User: The target is a DUF1871 family protein from Anaerococcus.

Target sequence: MKIDNIIKEWDPYSLFPFAPKDEYNAEINQIKSFIKKEKDIDNLAKYLESIFDVDFIYDENKKNFLEIAKELV

Starting antibody Fv: VH: EVQLVQSGAEVKKPGSSVKVSCKASGYTLKAYIYSWVRQAPGQGLEWMGEILLIMDRAYYAQKFQGRVTITADESTSTAYMELSSLRSEDTAVYYCARLDLAEDKVYYWGQGTLVTVSS VL: NFMLTQPHSVSESPGKTVTISCTRSSGSISSDPLQWYQQRPGSAPTTVIYRGSNRPSGVPDRFSGSIDSSSNSASLTISGLKTEDEADYYCQSQDTDDFYVVFGGGTKLTVL

Co-folded model of the target and the binder:
């Protein structure tokens, strides 16, 4: 629930409102699984970079992986 | 400004299929969304579906689910809409519209393709 | 699914101001972004307003959009009407939770 809202509000690919709100569900599930095993913010930020393709994050202000990782923990 | 050029008008018989193409000038980028909207004679605009290239996923209006297929060929910068099991009420102008997620997020429309379904 | 209701037609003289309404039948009009399209006779639609009040590059500032949550409606306002503004106008919104796109029925603007 909190993780879902953070990722949807972040919207790294700038999909909304042009796509369903559940478009990030696969990534959200991966993040939920990772956080069960790992709480380190720097490691989470690196994980976010591994599952979201930076080349498709067209808004430079949304390349804020460390800030998003802080919100998720 | 992007230019979208659609395939020419078609006359089809009931029960057949039509595939309309929409070619964009320039390179195709993953940031593009292609939407398909139709307009029956004297009627309003009706959304049919879209394809998100960044997610490689198509979404369809419930009314057309099972009859419409939306695809894109990035190598030719061309999007396609195929409508099967055609009926007379499918007679309409079919528009493609493209949105660039990396830019102003405004749809730019093709010129339209008239599809006439008659026996 | 919700509907977007527009007047069937409006008319006004050159130089005057016209407002075209778009009322959402269920759910809040503020929950989802709303667009306005202009379609001149024989032409494809073009976007004149997106996300409630924004103008794409090249659209004159005499076109403006607004949202009124109390009446659950959006408005397209065209000031300083010109004969070239004679067209059909459509509002459009979507529901991203259940994902479907809705157009209004369209409004024919006549400039007399």
């Amino acid at each position: 629930m909190k993780i879902d809202n953070i990722i949807k509000e972040w919207d790294p690919y700038s999909l909304f409102p042009f796509a369903p709100k559940d478009e990030y569900n696969a990534e959200i599930n991966q993040i939920k699984s990772f956080i069960k095993k790992e709480k380190d913010i720097d490691n989470l930020a690196k994980y976010l970079e591994s599952i979201f393709d930076v080349d498709f994050i067209y808004d430079e202000n949304k390349k804020n992986f460390l800030e998003i990782a802080k919100e998720l923990v | 400004e992007v230019q979208l050029v659609q395939s020419g008008a078609e006359v089809k018989k009931p029960g057949s299929s039509v595939k309309v193409s929409c070619k964009a000038s320039g390179y195709t980028l993953k940031a593009y969304i292609y939407s398909w909207v139709r307009q029956a004679p004297g009627q309003g605009l009706e959304w049919m579906g879209e394809i998100l290239l960044i997610m490689d996923r198509a979404y369809y209006a419930q009314k057309f689910q099972g009859r419409v297929t939306i695809t894109a060929d990035e190598s030719t910068s061309t999007a396609y809409m195929e409508l099967s099991s055609l009926r007379s009420e499918d007679t309409a102008v079919y528009y493609c519209a493209r949105l660039d997620l990396a830019e102003d997020k405004v749809y730019y429309w093709g010129q339209g393709t008239l599809v006439t379904v008659s026996s | 699914n919700f509907m977007l209701t527009q007047p069937h037609s409006v008319s006004e003289s050159p130089g005057k101001t016209v407002t075209i309404s778009c009322t959402r039948s269920s759910g809040s009009i503020s929950s989802d972004p709303l667009q306005w399209y202009q379609q001149r006779p024989g032409s494809a639609p073009t976007t004149v307003i997106y996300r409630g009040s924004n103008r794409p590059s090249g659209v004159p500032d005499r076109f403006s959009g607004s949202i009124d949550s109390s009446s659950n409606s959006a408005s397209l306002t065209i000031s300083g009407l010109k004969t070239e503004d004679e067209a059909d106008y459509y509002c459009q919104s979507q529901d991203t939770d259940d994902f479907y796109v809705v157009f209004g029925g369209g409004t024919k603007l006549t400039v007399l």

Each chain is numbered sequentially, with H: for heavy, L: for light and no prefix for the target.

Reply: All structures and binding outcomes here are computer predictions, not measurements.

User: The first candidate is L:T96N, where the CDR-L3 threonine touches P17 and K21. Is it predicted to bind better, worse or the same?

Reply: About the same, so the starting design remains the incumbent. Asparagine keeps both neighbours and adds a backbone-to-backbone hydrogen bond with K21, which apparently brings little by itself.

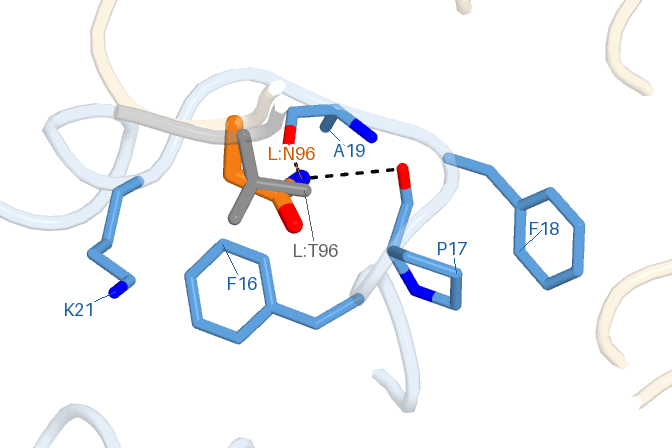
L:T96N near P17 and K21, with the old side chain gray, the new one orange and target residues blue. These views use one predicted model apiece and draw its polar contacts as dashes; the text goes by what most predictions agree on, which may be fewer bonds.

User: H:K30 rests against F56, and L:F99 against F18, A19 and P20. Briefly, how does H:K30E with L:F99M change binding?

Reply: It erodes predicted binding, and both mutations are dropped. The modelled pose is too uncertain to show new contacts. Either the charge reversal or the lost aromatic ring could be responsible.

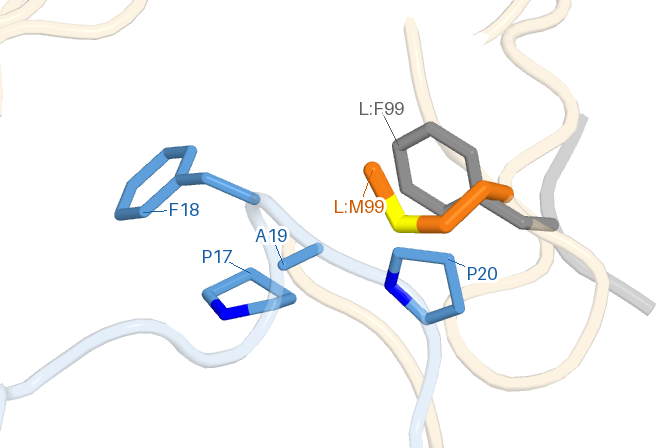
L:F99M near F18, A19 and P20, with the variant laid onto the earlier design's pose.

User: In CDR-H2, H:M55 touches Y13, L15 and E23. Evaluate H:M55Y: better binder, worse binder or equivalent?

Reply: A better predicted binder, and the new incumbent. Tyrosine lies against Y13, E23 and E27 and hydrogen-bonds to E27, while H:L52 picks up L15. A ring with a polar tip probably suits this partly aromatic, partly acidic patch.

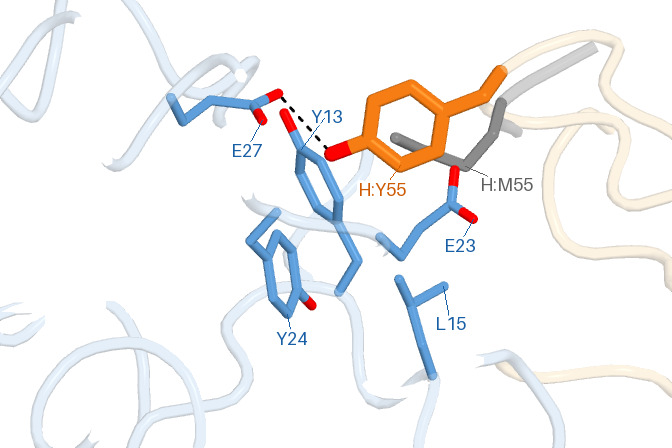
H:M55Y beside Y13, L15, E23 and E27.

User: H:Y59 touches P20 and hydrogen-bonds to E23, while H:L99 meets F18. Does H:Y59R with H:L99R improve binding, or is it a liability?

Reply: Neither; the prediction is neutral, and the incumbent stays. H:R59 keeps P20 and forms a salt bridge with E23, and H:R99 still meets F18. L:Q35 and L:R51 gain F18, and H:K105 bonds to the S14 backbone. However, H:I33 loses F18 and L:F99 loses F18 and A19, so gains and losses may cancel.

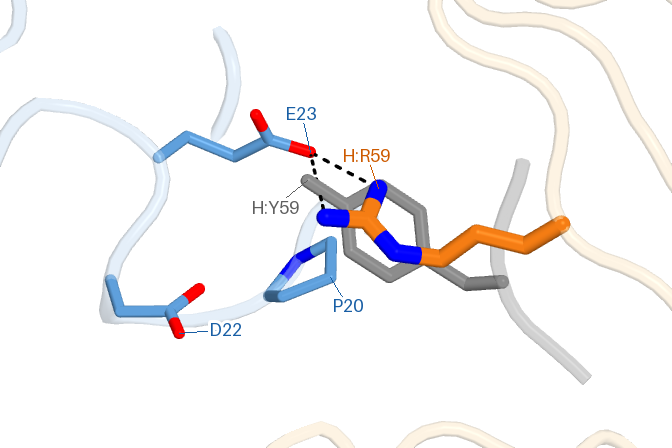
H:Y59R beside P20, D22 and E23.

User: In the incumbent, L:D97 forms a salt bridge with K21. Is L:D97A better, worse or the same?

Reply: Worse in the prediction, so aspartate stays. Alanine makes no lasting contact with the target. Because this mutation comes alone, it suggests that CDR-L3 benefits from a negative charge opposite K21.

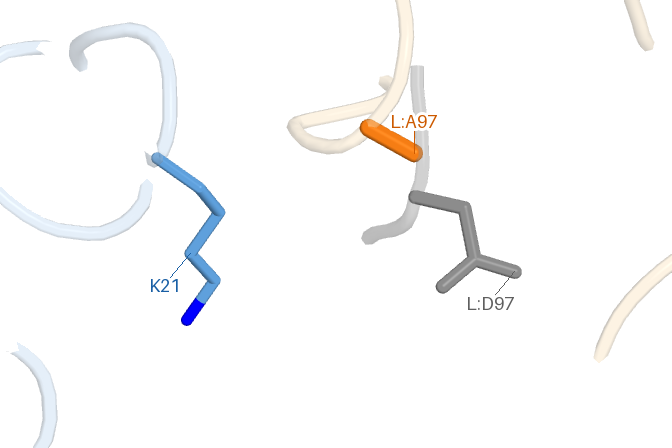
L:D97A beside the target's K21.

User: H:Y55 touches Y13, E23 and E27, hydrogen-bonding to the last. What does H:Y55R do?

Reply: It leaves predicted binding about as is, and tyrosine stays. Arginine touches L15 and E23, forms salt bridges with E23 and E27, and bonds to the E23 backbone. These gains may only offset losing the ring against Y13 and the contact of H:L52 with E23.

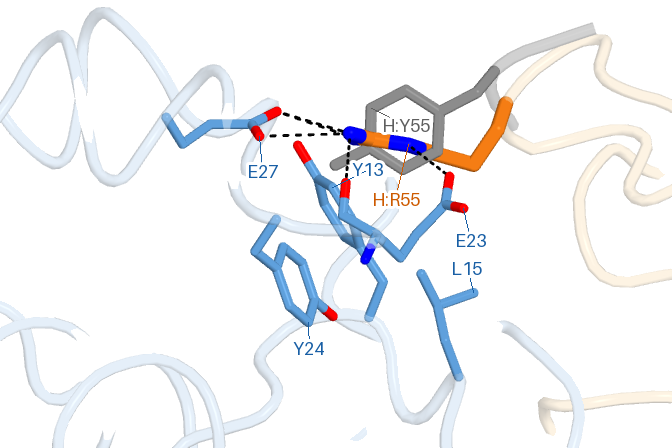
H:Y55R among Y13, L15, E23 and E27.

User: H:Y55K replaces that same tyrosine, and L:F99W replaces the ring against F18, A19 and P20. Evaluate the pair: better, worse or equivalent?

Reply: A worse binder as modelled, so neither is kept. Lysine bonds to the E23 backbone and pairs with E27 but leaves Y13, while tryptophan keeps the phenylalanine's partners. Lysine may cover the patch less well, or tryptophan may be too bulky; the pair cannot separate these explanations.

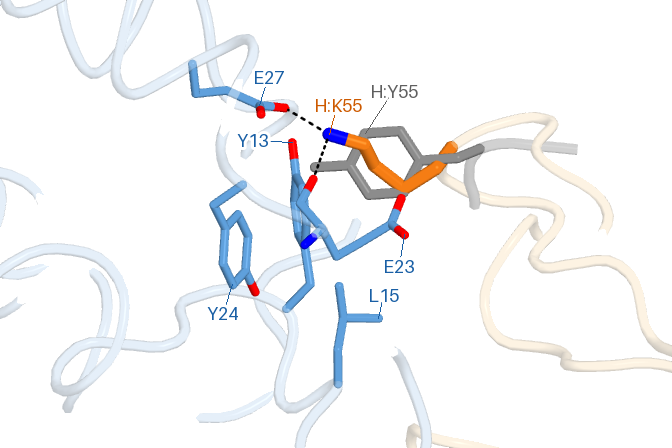
H:Y55K near Y13, E23 and E27.

User: H:K105 in CDR-H3 lies against F18. Is H:K105Y an improvement or a liability?

Reply: Neither, by the prediction, so lysine remains. Tyrosine touches F18 and S14 and hydrogen-bonds to S14. Elsewhere, L:R51 bonds to the F16 backbone and H:L52 gains A19, but H:L52 and H:L101 both lose L15. It looks like an even trade.

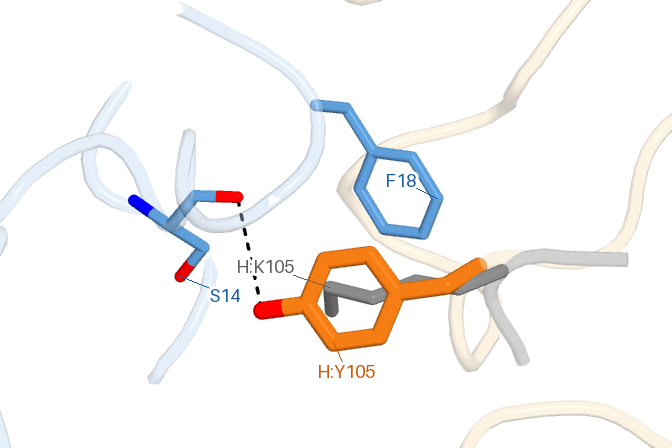
H:K105Y beside S14 and F18.

User: H:A31 touches Y58, and in the incumbent L:T96 only grazes K21. Is H:A31R with L:T96Q better, worse or the same?

Reply: Better in predicted binding, and both mutations carry forward. Arginine stays against Y58, while glutamine contacts P17 and K21 and makes a backbone-to-backbone hydrogen bond with K21. Longer side chains may cover these sites more fully. Neither mutation can take sole credit, and L:T96N makes the same bond without benefit.

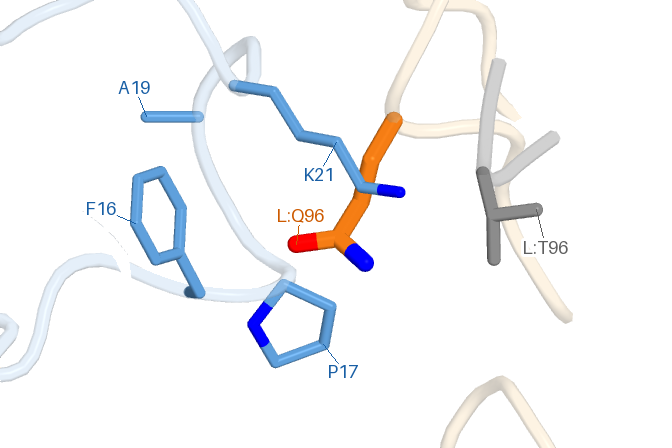
L:T96Q near P17 and K21, with the old binder laid onto the new pose.

User: L:P33 sits against P17, and L:Q96 engages P17 and K21. How does L:P33L with L:Q96S change binding?

Reply: It weakens computed binding, so the incumbent holds. Leucine still meets P17, but serine loses P17 and the backbone bond, merely brushing K21. L:Q94 trades P17 packing for a bond to its backbone, and H:Y107 loses F18. Serine's short reach is a plausible cause, as is altered loop shape without proline.

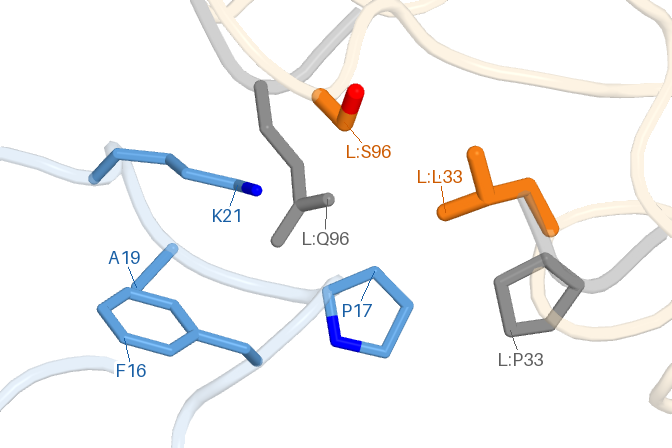
L:Q96S and L:P33L near F16, P17, A19 and K21.

User: H:I33 touches F18, and H:L101 touches L15 and Y58. Evaluate H:I33F with H:L101F: better, worse or equivalent?

Reply: A worse predicted binder, and it is set aside. H:F33 hardly meets F18, and H:F101 keeps only L15. H:K105 gains bonds to the S14 and F16 backbones and L:P33 reaches F18, but L:F99 loses F18 and A19, and L:Q94 loses P17. The larger rings may disturb how the target's loop sits between the chains.

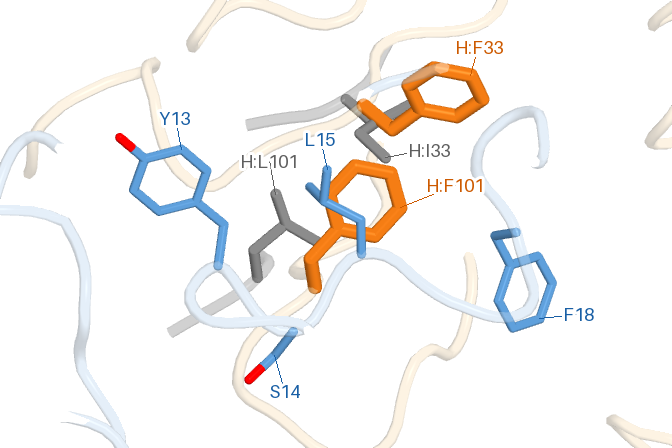
H:L101F and H:I33F near Y13, S14, L15 and F18.

User: H:R31 rests on Y58, and L:Q94 on P17. Does H:R31L with L:Q94V help binding or hurt it?

Reply: Neither; it is modelled as neutral and is not adopted. Leucine reaches both F56 and Y58, while valine only skims P17. L:D32 gains P17, but H:Y107 loses F18 and L:Q96 loses its backbone bond with K21. Added hydrophobic contact in CDR-H1 may balance those losses.

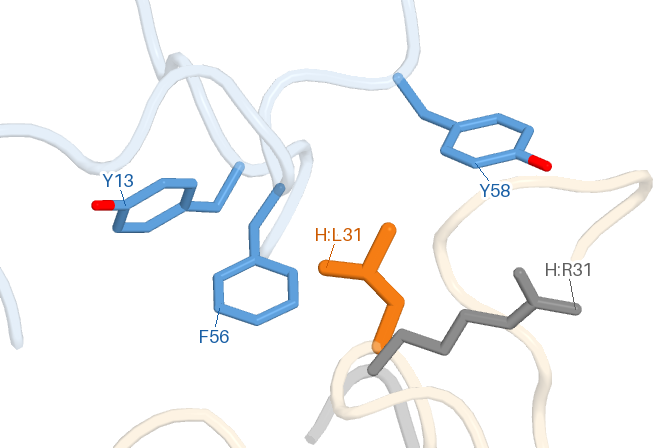
H:R31L beside Y13, F56 and Y58.

User: H:T28 has no consistent target contact, and H:L52 touches L15 and E23. Is H:T28S with H:L52I better, worse or the same?

Reply: Better, according to the prediction, and this becomes the incumbent. Serine meets F56, and isoleucine sits against A19. H:Y59 also gains packing against E23, and L:Q96 bonds to the A19 backbone. These conservative mutations may let the loops settle more closely, though their separate shares are unknown.

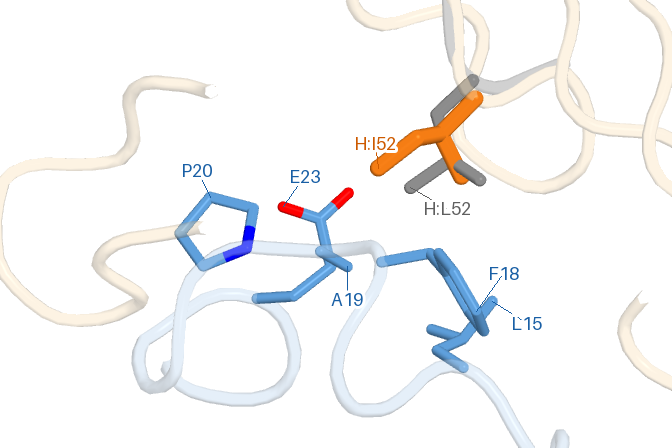
H:L52I near L15, A19 and E23.

User: H:I52 now touches A19, while H:L101 spans L15 and Y58. Briefly, what does H:I52L with H:L101I do?

Reply: It lowers expected binding, so both are discarded. H:L52 touches A19 and E23, while H:I101 keeps Y58 but loses L15. H:K105 also loses S14, and H:Y107 loses F18. Since leucine and isoleucine are isomers, branching probably matters at one or both positions.

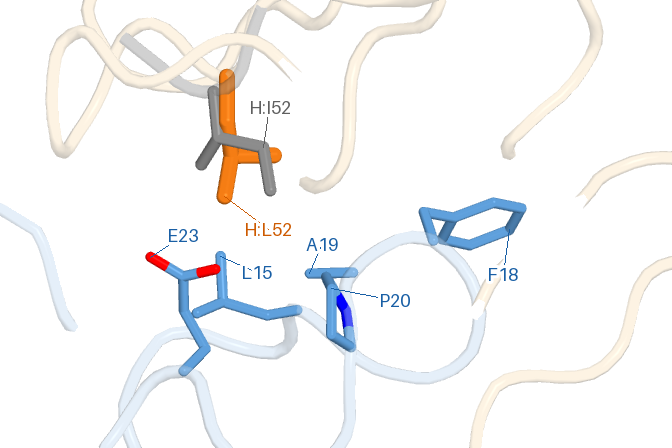
H:I52L beside F18, A19 and E23.

User: L:Q94 touches P17. L:Q96 touches F16, P17 and K21 and bonds to the A19 and K21 backbones. Evaluate L:Q94S with L:Q96S.

Reply: A worse binder in the model, so both glutamines stay. L:S94 scarcely reaches P17, and L:S96 retains only K21, including the backbone bond. Serines seem too short to cover this loop, although the loss cannot be assigned to either one.

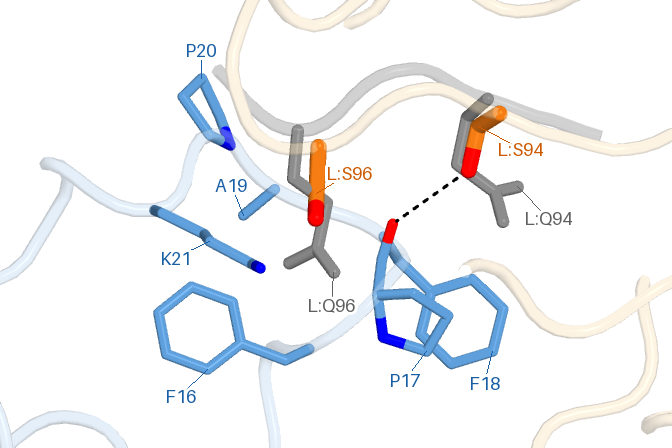
L:Q96S and L:Q94S near F16, P17, A19 and K21.

User: H:K30 touches F56, while H:Y59 touches P20 and E23 and hydrogen-bonds to E23. Is H:K30Y with H:Y59N an improvement or a liability?

Reply: A predicted liability, leaving the incumbent in place. H:Y30 keeps F56 and H:N59 keeps P20, but the asparagine misses E23, and L:Q96 loses its backbone bond with K21. Losing the link to E23 is a likely contributor, though H:K30Y may also matter.

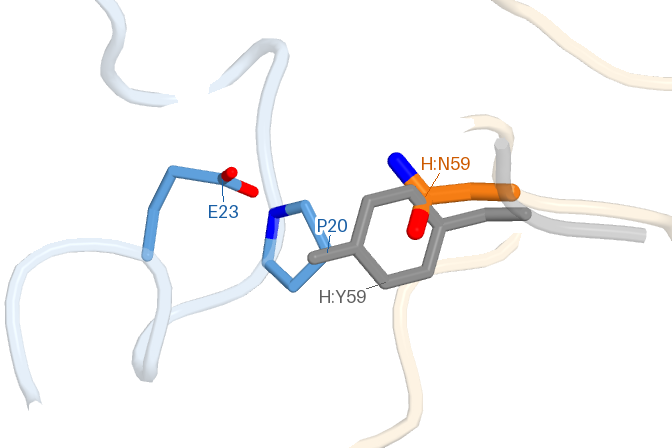
H:Y59N beside P20 and E23.

User: H:Y55 meets Y13 and E23 and bonds to E27, and H:L101 meets L15 and Y58. Is H:Y55F with H:L101Y better, worse or the same?

Reply: Far worse in predicted binding, and neither is kept. H:F55 touches Y13, L15, E23 and Y24 but has no hydroxyl for E27, and H:Y101 keeps only L15. L:P33 and L:R51 gain F18 as H:Y107 loses it, and L:Q94 swaps P17 packing for a backbone bond. The missing E27 bond and a bulky ring at H:101 may both contribute.

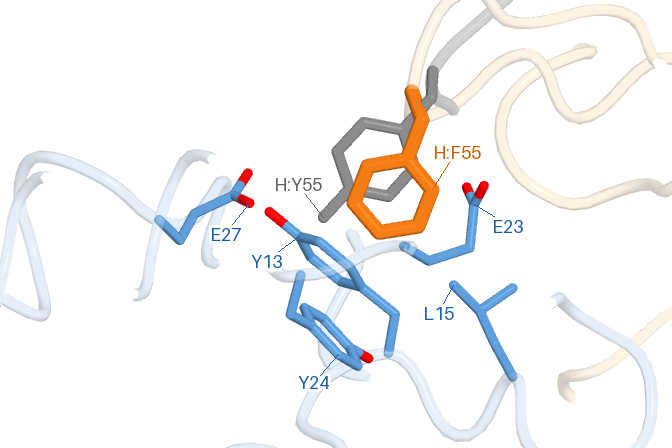
H:Y55F among Y13, L15, E23, Y24 and E27.

User: H:Y59 lies against P20 and bonds to E23, while L:Q35 just brushes F18. How does H:Y59F with L:Q35F change binding?

Reply: It erodes modelled binding, so the incumbent stands. H:F59 keeps P20 but loses E23, and L:F35 settles against F18. H:R57 gains a salt bridge with D22, and L:Q94 again exchanges P17 packing for a backbone bond. Arginine at H:59 holds E23 in a neutral candidate, whereas asparagine and phenylalanine lose it in worse ones. That suggests the link matters, though none of these mutations comes alone.

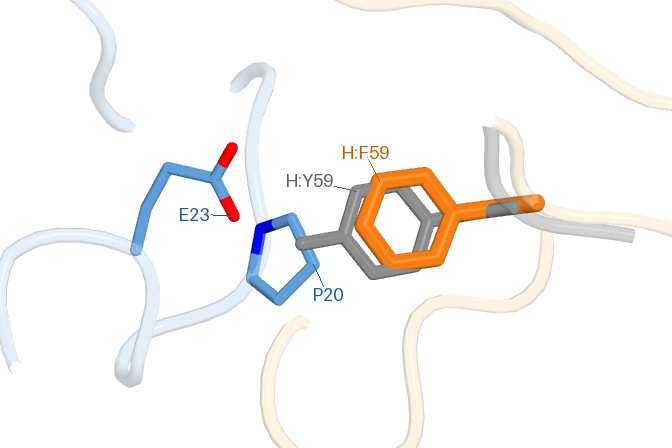
H:Y59F beside P20 and E23.

User: Which design is best overall, and what does this target want from a binder?

Reply: The best carries H:T28S, H:A31R, H:L52I, H:M55Y and L:T96Q. It is predicted to bind far better than the start, with a confidently modelled interface.

Final sequences: VH: EVQLVQSGAEVKKPGSSVKVSCKASGYSLKRYIYSWVRQAPGQGLEWMGEIILIYDRAYYAQKFQGRVTITADESTSTAYMELSSLRSEDTAVYYCARLDLAEDKVYYWGQGTLVTVSS VL: NFMLTQPHSVSESPGKTVTISCTRSSGSISSDPLQWYQQRPGSAPTTVIYRGSNRPSGVPDRFSGSIDSSSNSASLTISGLKTEDEADYYCQSQDQDDFYVVFGGGTKLTVL

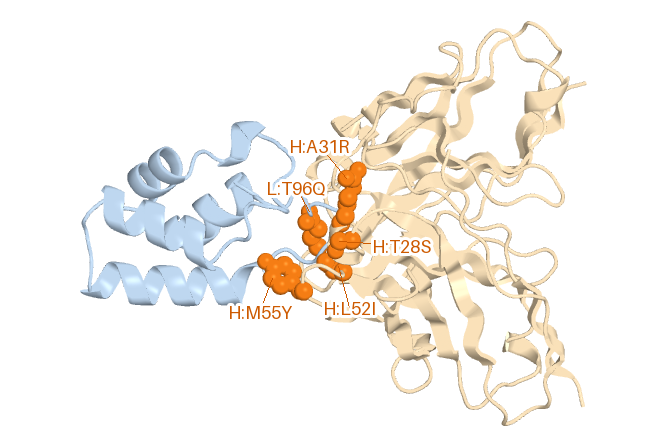
The final complex, with the target pale blue, the binder pale orange and side chains that differ from the start as orange spheres.

The predictions favor a close, largely hydrophobic fit around the target's loop from Y13 to K21. H:I33, H:L99, H:K105, H:Y107 and L:F99 surround F18, H:I52 meets A19, and L:P33 and L:Q94 meet P17. Near K21, they favor a long polar side chain at L:96 and an acidic one at L:97.

On the acidic helix, they favor side chains that reach the glutamates and donate hydrogen bonds: H:Y55 for E27, with arginine about equivalent, and H:R57 and H:Y59 for E23. At the aromatic patch, H:S28, H:K30 and H:I54 cover F56, while H:R31, H:A102 and the aliphatic H:L101 cover Y58.

The clearest thing to avoid is removing the acid at L:97. With less certainty, because the mutations come in pairs, the predictions also disfavor serine at L:96, aromatic rings at H:33 or H:101, and side chains at H:55 or H:59 that cannot bond to the glutamates.